The target was a NIPSNAP family protein from Caulobacterales.

Target sequence: MSVHLHVTLEVKAAGLPAFCEVMGEAVEILEERGWMLAGAFVQRTGRLNTVIDLWRLDDMNHFDTGLKAFLAHPRFAAIKAVLDETVISETIVFADEAPYAR

Starting nanobody, numbered sequentially along the chain: QVKLEESGGGLVQAGRSLRLSCAASEHIPSNRIMGWFRQAPGKERESVAVIIGDGGFTSYADSVKGRFTISRDNAKKTLYLQMNSLKPEDTAVYYCAARRLFKPSDDSWGQGTQVTVSS

The two are predicted to dock like this:
């Protein structure tokens, strides 16, 4: 059964370019462990400097192995430093696919 | 910084039940991944059960589905794991955690509680 993981990140305006760069690295690491990035969006209206990432995973163990690989990666310390400076808030949602999804 | 303390572990015969508790030092934020994790000797830590929001979404590892139930009591600032029909392969140190994904310095982990299931 697929796991749908949606992450909303409020990012400091001045930090958005650096945030996007390190998230590119994080996405590569996570995709190597089978996390699928179904979409990544920077909000154009509503709350600005807000990023919405839509992930699909195979199961919760897949979530944990991907996260472990990310935390253990040689680049993690550098990525963490940027995330800690740029991310204001994070909202994490696990969701089911709606019955009208195509 | 939320501080987490597990309790309720121990030695128990297979087929029996235990209830683990995780007391939080303050209100457990609804925007955290709350969960129970376990690590058996010589194995990597694995997710057992997670709960999101004020209890609206739960998910379980396949190995515990139908036997374990995660719940939270926001008034008591406590996360629970009801473990029924315990098996020797459930033997592990069990940790509760309040986790972030891309804000990693905000993660909180308990010190763990040992669960040993004898055959």
């Amino acid at each position: 059964m697929s796991v749908h993981l949606h992450v909303t990140l409020e990012v400091k305006a001045a930090g958005l370019p650096a945030f996007c760069e390190v998230m590119g690295e994080a996405v590569e690491i996570l995709e190597e462990r089978g996390w699928m990035l179904a979409g990544a969006f920077v909000q154009r209206t509503g709350r600005l400097n807000t990023v919405i990432d839509l992930w699909r995973l195979d199961d919760m163990n897949h979530f944990d192995t991907g996260l472990k690989a990310f935390l253990a990666h040689p680049r993690f310390a550098a990525i963490k430093a940027v995330l800690d400076e740029t991310v204001i808030s994070e909202t994490i949602v696990f969701a089911d696919e709606a019955p009208y999804a195509r | 910084q939320v501080k987490l303390e597990e309790s309720g572990g121990g030695l128990v015969q297979a087929g029996r039940s235990l209830r683990l508790s995780c007391a939080a030092s303050e209100h457990i934020p609804s925007n955290r991944i709350m969960g129970w994790f376990r690590q058996a000797p010589g194995k990597e830590r694995e997710s057992v059960a997670v709960i999101i929001g004020d209890g609206g979404f739960t998910s379980y590892a396949d190995s515990v589905k139908g036997r374990f139930t995660i719940s939270r009591d926001n008034a008591k600032k406590t996360l629970y794991l009801q473990m029924n029909s315990l098996k020797p392969e459930d033997t592990a140190v069990y940790y509760c955690a309040a986790r972030r994904l891309f804000k990693p310095s905000d993660d909180s982990w308990g010190q763990g509680t040992q669960v040993t299931v004898s055959s």

All structures and binding effects described here were predicted by computation, and none was measured.

Step 1 changed the binder's Arg99 to Met and Leu101 to Arg, both in CDR3. The variant was far inferior by the score to the starting design, which remained the reference, and it could not be placed reliably. Arg99 had formed a salt bridge with target Asp64, while Leu101 had rested against target Trp35 and Phe63. Either losing the bridge or bringing charge to those rings could have been responsible.

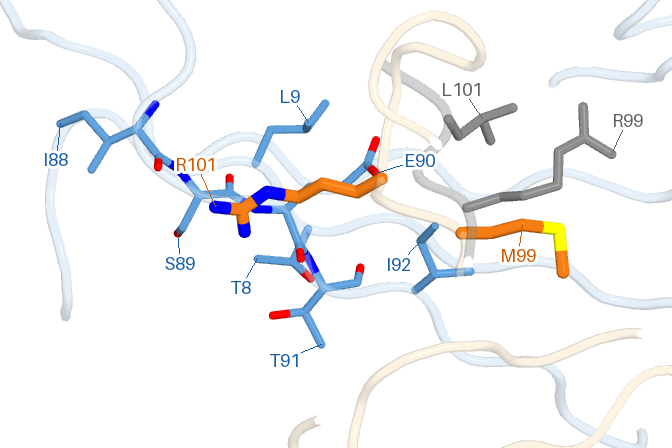
Arg99 to Met and Leu101 to Arg are overlaid on the reference pose near target Leu9, Glu90 and Ile92, with old side chains gray, new ones orange and target residues blue. In every panel, a dashed line is a polar contact in that particular model; the text counts only contacts that most of the models share.

Step 2, Ile52 to His in CDR2, was superior by the score and became the reference. Isoleucine had touched only target Phe94. Histidine kept that contact, reached target Ile92 and hydrogen-bonded to its backbone, probably benefiting from a ring that can both pack and make polar bonds. Binder Phe57 also gained contact with target Met60.

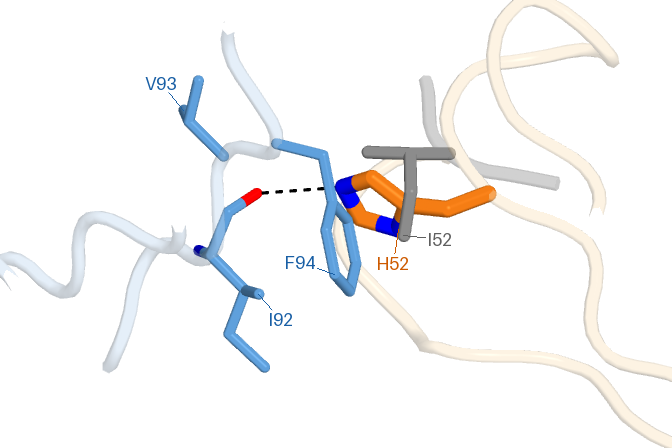
Ile52 to His is shown beside target Ile92, Val93 and Phe94.

Step 3 combined Arg100 to Thr with Ser105 to Thr in CDR3. It scored about level with the reference and was not kept. Thr100 lost arginine's salt bridge and hydrogen bond to target Glu90, while Thr105 kept a backbone hydrogen bond to target Asp84. The contacts did not explain why the losses cost so little.

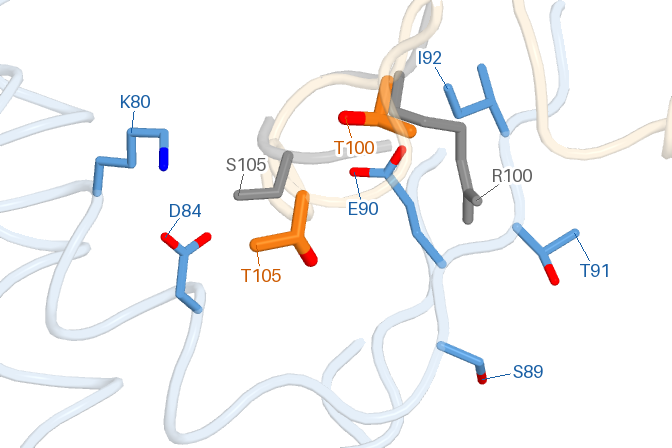
Arg100 to Thr and Ser105 to Thr are shown with target Asp84, Glu90 and Ile92.

In step 4, Arg100 to Lys and Phe102 to Glu gave a far inferior design with no dependable pose. Phe102 had occupied a hydrophobic pocket lined by target Val7, Leu9, Met23, Leu30, Trp55, Phe70 and Leu83. Burying a carboxylate there would probably be costly, although that mutation was not tested alone.

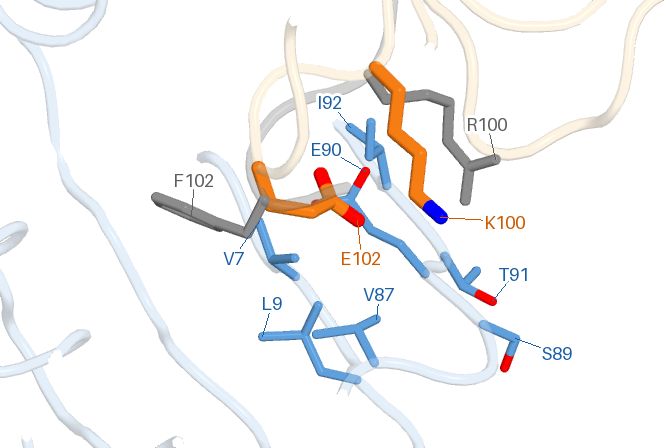
Arg100 to Lys and Phe102 to Glu are overlaid on the reference pose near target Val7, Leu9 and Glu90.

Step 5 changed only Leu101 to Trp. By the score it was far inferior, and its placement was uncertain. In the reference, leucine fitted among target Leu5, Phe63, Leu67 and Ile92, with its backbone hydrogen-bonded to target Glu90. Tryptophan is also hydrophobic, so its bulk or shape was the likely problem.

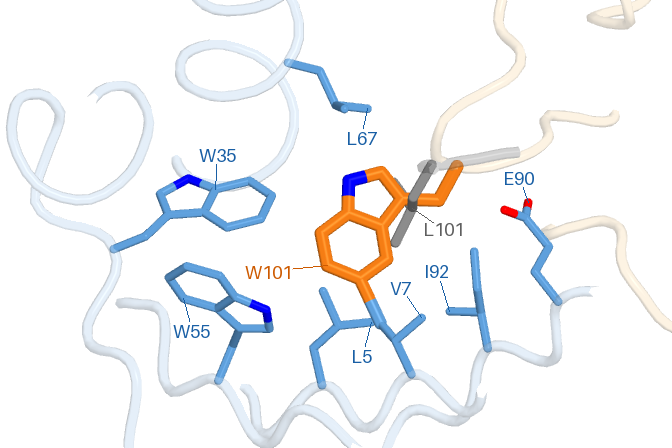
Leu101 to Trp is shown among target Leu5, Trp35, Leu67 and Ile92.

Lys103 to Glu, in CDR3, made step 6 far inferior to the reference and left no trustworthy pose. Lysine had lain against target Val87, near the target's acidic Asp84 and Glu90. Reversing its charge may have introduced repulsion.

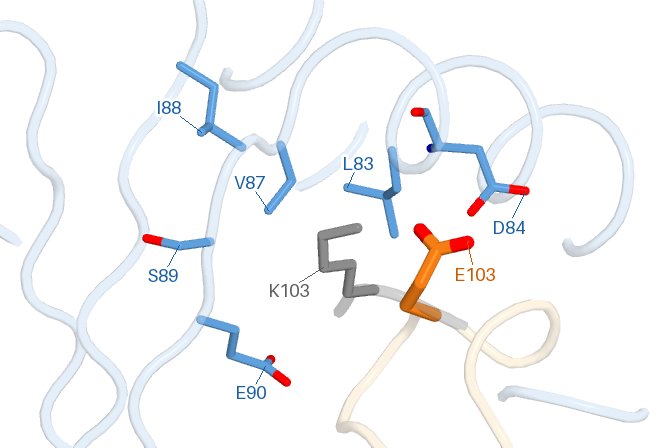
Lys103 to Glu is overlaid on the reference pose beside target Asp84, Val87 and Glu90.

Step 7 mutated Pro104 to Thr and was inferior by the score. Proline had nestled against target Phe76, Lys80 and Leu83, whereas threonine only grazed that surface. New contacts elsewhere, including a hydrogen bond from binder Lys103 to the backbone of target Asp84, apparently did not replace the ring's packing or rigidity.

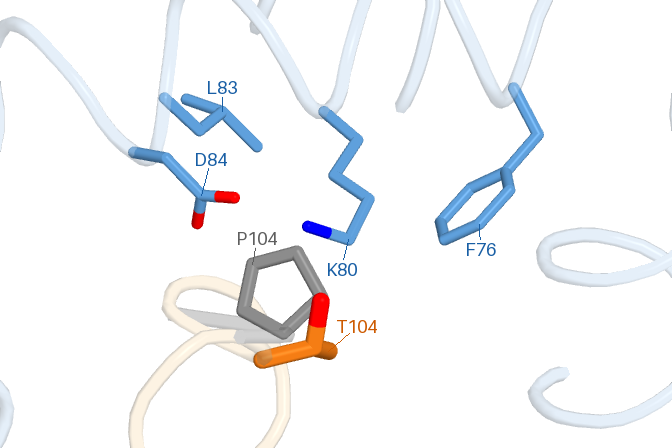
Pro104 to Thr is shown against target Phe76, Lys80 and Leu83.

Step 8, Ile33 to Val in CDR1, left the score essentially unchanged and was not carried forward. The smaller side chain still reached target Phe63, Ile92 and Phe94, which may explain the tolerance. Elsewhere, binder Arg45 and Arg99 gained salt bridges to target Asp64, and binder Ser105 lost its backbone hydrogen bond to target Asp84.

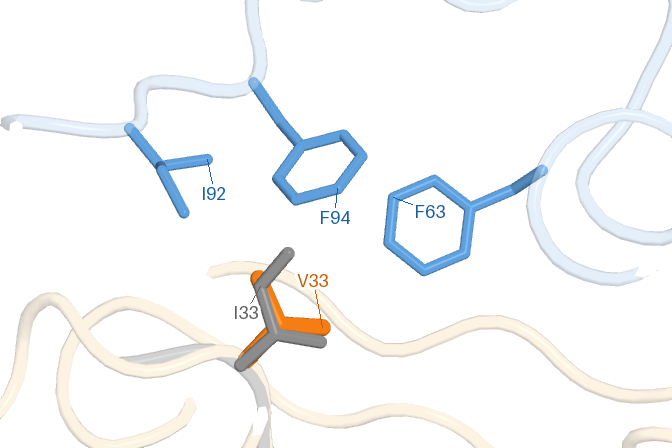
Ile33 to Val is shown with target Phe63, Ile92 and Phe94.

Step 9 paired Arg99 to Met with Leu101 to Tyr and proved far inferior, with no reliable placement. Arg99 had leaned on target Leu67 in this reference. Tyrosine may have been too large or polar for leucine's hydrophobic site, but the two effects could not be separated.

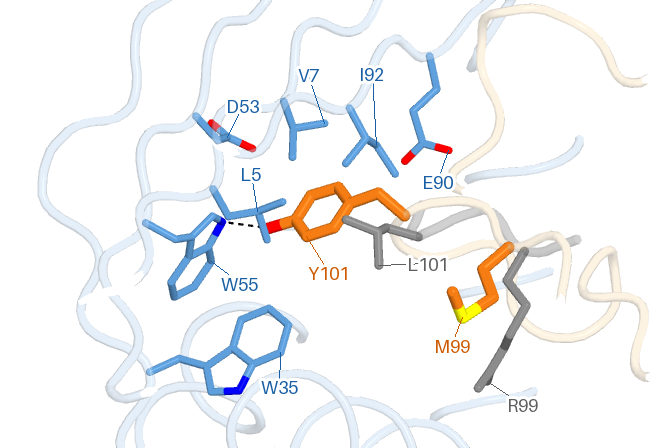
Arg99 to Met and Leu101 to Tyr are shown with target Leu5, Trp35, Asp53 and Trp55.

Step 10 changed Phe102 to Met and Lys103 to Phe. This design was far superior by the score and became the reference, retaining His52. Met102 touched less of the target pocket, keeping Met23, Leu30 and Phe70 along with the backbone hydrogen bond to Glu90. Phe103 spread across target Leu83, Val87 and Glu90, where lysine had met only Val87.

The pose also shifted. Binder framework residues Phe37 and Arg45 engaged target Asp64, the latter through a salt bridge, and binder Ser47 replaced Phe57 and Ser59 against target Met60. A flexible methionine beside a broad aromatic ring may have seated the loop better, though neither mutation could be credited alone.

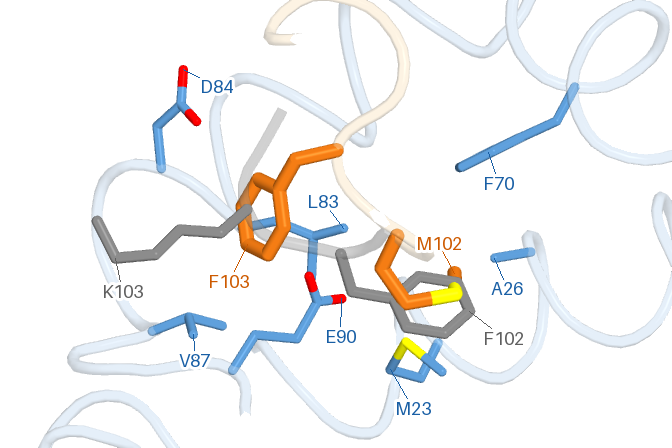
Phe102 to Met and Lys103 to Phe are shown with target Met23, Phe70, Leu83 and Val87.

Step 11 introduced Phe57 to Tyr in CDR2 and Arg100 to Leu, and was far inferior to the new reference. Tyrosine preserved the contact with target Phe94, but leucine lost the salt bridge to target Glu90, and binder Asp106 came near the like-charged target Asp84. Poorer electrostatics was a plausible cause. Since step 3 had tolerated losing Arg100, its bridge may have mattered more in the shifted pose.

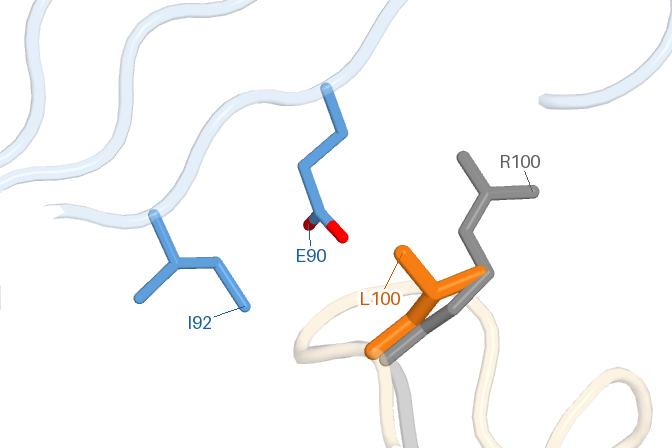
Arg100 to Leu is shown beside target Glu90 and Ile92.

With Ser59 to Gly in CDR2 and Leu101 to Arg, step 12 was far inferior by the score and yielded no credible pose. Ser59 had only brushed target Met60, whereas Leu101 had been enclosed by target Leu5, Val7, Trp35, Phe63 and Ile92. Charge in that pocket seemed the likelier cause.

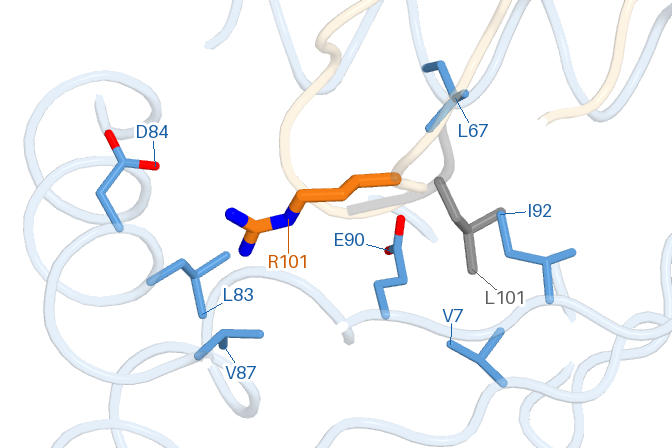
Leu101 to Arg is overlaid on the reference pose near target Val7, Leu67, Glu90 and Ile92.

Step 13 changed Phe57 to Gln and Arg100 to Val, with a far inferior result. Glutamine scarcely reached target Phe94, and valine could not form the salt bridge to target Glu90. Aromatic packing and charge pairing were lost together, so either could have contributed.

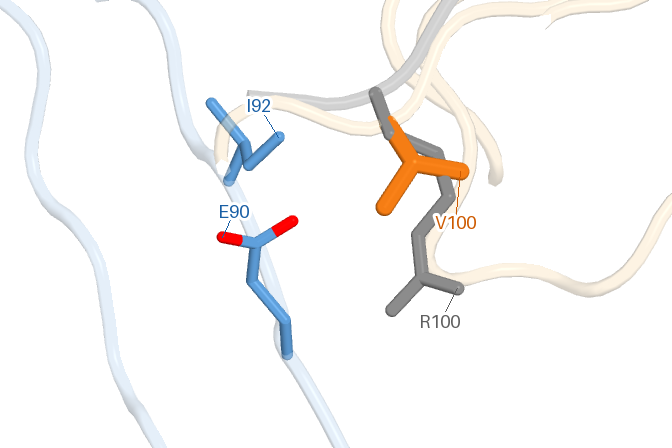
Arg100 to Val is shown beside target Glu90 and Ile92.

Step 14, Arg99 to Tyr with Ser105 to Ala, was far inferior by the score. Alanine kept serine's contacts with target Phe76 and Lys80. Tyrosine lay against target Phe63 and Leu67 but offered target Asp64 a hydrogen bond in place of a salt bridge. That exchange may have hurt, as may the approach of binder Arg45 to the positive target Lys68.

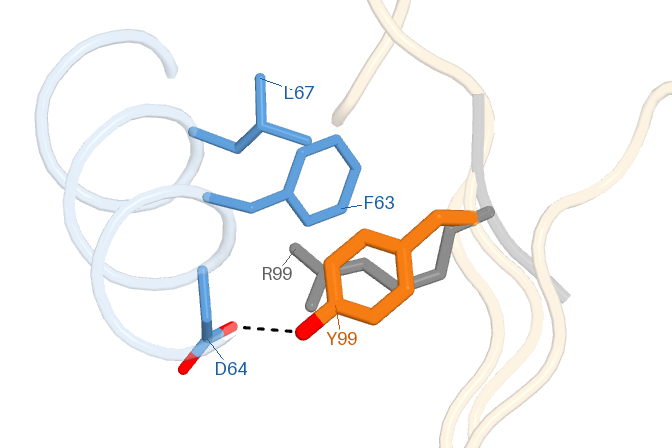
Arg99 to Tyr is shown with target Phe63, Asp64 and Leu67.

In step 15, Leu101 to Lys alone was far inferior, and the pose was unresolved. The result suggested that leucine's nonpolar pocket could not accommodate a charged tip, even on a flexible side chain.

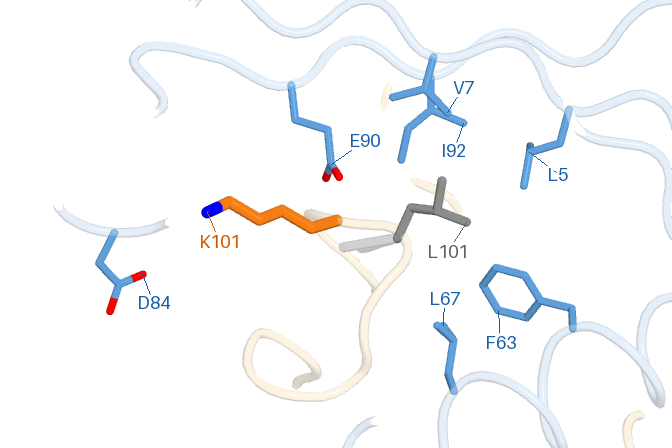
Leu101 to Lys is overlaid on the reference pose among target Leu5, Val7, Phe63 and Ile92.

Step 16 combined Arg99 to Phe with Ser105 to Leu. The score marked it far inferior, and no placement was convincing. Phenylalanine could not replace arginine's salt bridge to target Asp64, and leucine may have crowded target Phe76 and Lys80, though neither explanation was isolated.

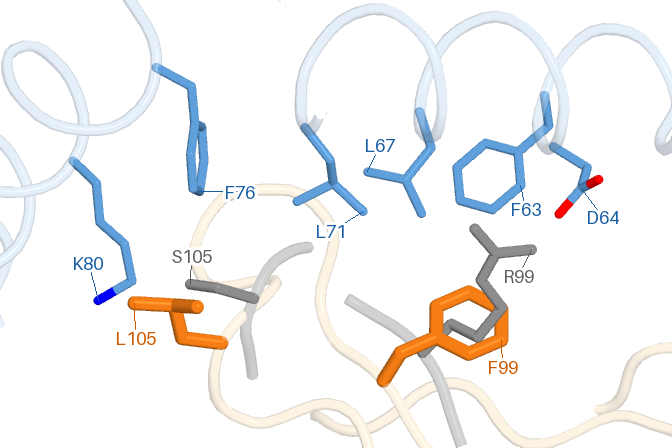
Arg99 to Phe and Ser105 to Leu are shown with target Phe63, Asp64, Phe76 and Lys80.

Step 17 mutated Leu101 to Asn and came out far inferior, without a reliable pose. Asparagine is close to leucine in size, so its polar amide was probably the mismatch with the hydrophobic pocket.

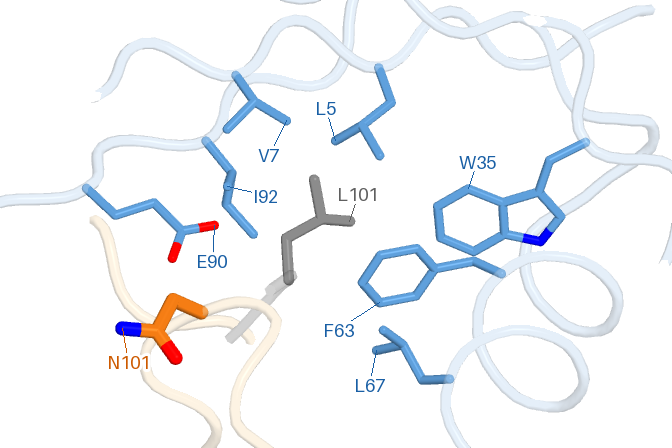
Leu101 to Asn is shown among target Leu5, Val7, Trp35 and Phe63.

Leu101 to His, in step 18, was far inferior by the score and left the placement in doubt. A flat, polar ring presumably could not reproduce leucine's fit against target Trp35, Phe63 and their aliphatic neighbours.

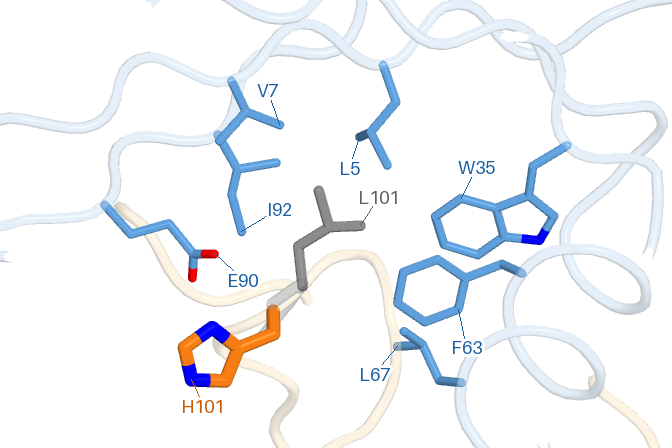
Leu101 to His is overlaid on the reference pose among target Val7, Trp35, Phe63 and Ile92.

Step 19 changed Phe103 to Asn and Pro104 to Val, and was far inferior to the reference. Asparagine gave up the packing against target Leu83 and Val87. Valine kept target Leu71 and Phe76 but traded Phe70 for Leu67, and binder Met102 lost target Leu30 and Phe70. Together the mutations appeared to loosen the loop's hydrophobic contacts.

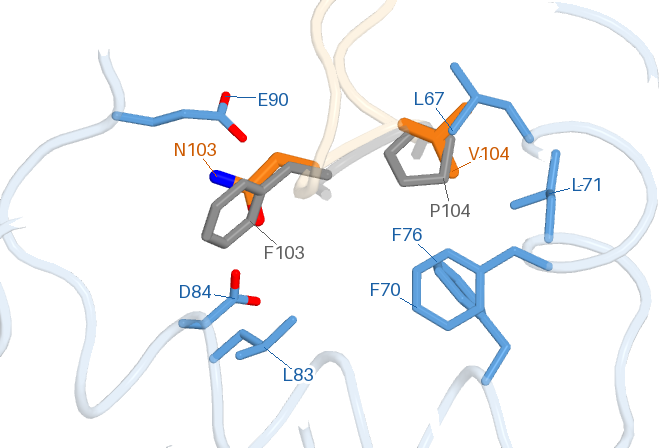
Phe103 to Asn and Pro104 to Val are shown with target Phe70, Leu71, Phe76 and Leu83.

The best design came from step 10 and carried Ile52 to His, Phe102 to Met and Lys103 to Phe. It was far superior to the start by the score, and its interface was predicted with confidence.

Final sequence: QVKLEESGGGLVQAGRSLRLSCAASEHIPSNRIMGWFRQAPGKERESVAVIHGDGGFTSYADSVKGRFTISRDNAKKTLYLQMNSLKPEDTAVYYCAARRLMFPSDDSWGQGTQVTVSS

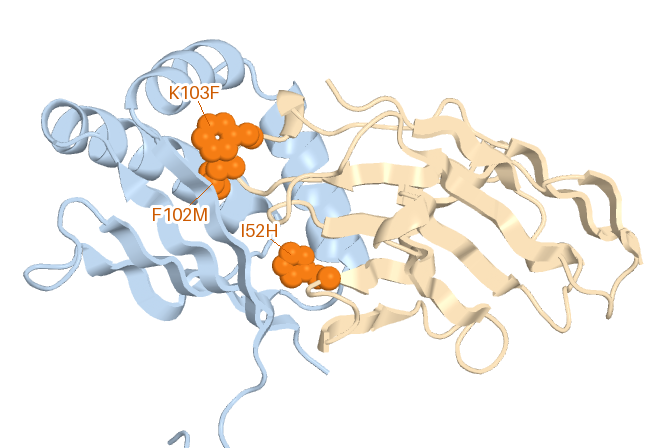
The whole final complex is shown with the target pale blue, the binder pale orange and the side chains that differ from the start as orange spheres.

The predictions favored a hydrophobic CDR3 stretch at binder positions 101 to 104, with backbone hydrogen bonds from 101 and 102 to target Glu90. They preferred leucine at 101 over every replacement tried, methionine and phenylalanine as a pair at 102 and 103, and proline at 104. Around this core they favored histidine at 52, bonded to the backbone of target Ile92, and accepted isoleucine or valine at 33. Arginines at 99 and 100, paired with target Asp64 and Glu90, appeared worth keeping, although that evidence came only from double mutations. The changes to avoid for predicted binding were charged, polar or bulky aromatic side chains at 101, an acid at 103 and probably at 102, and threonine at 104.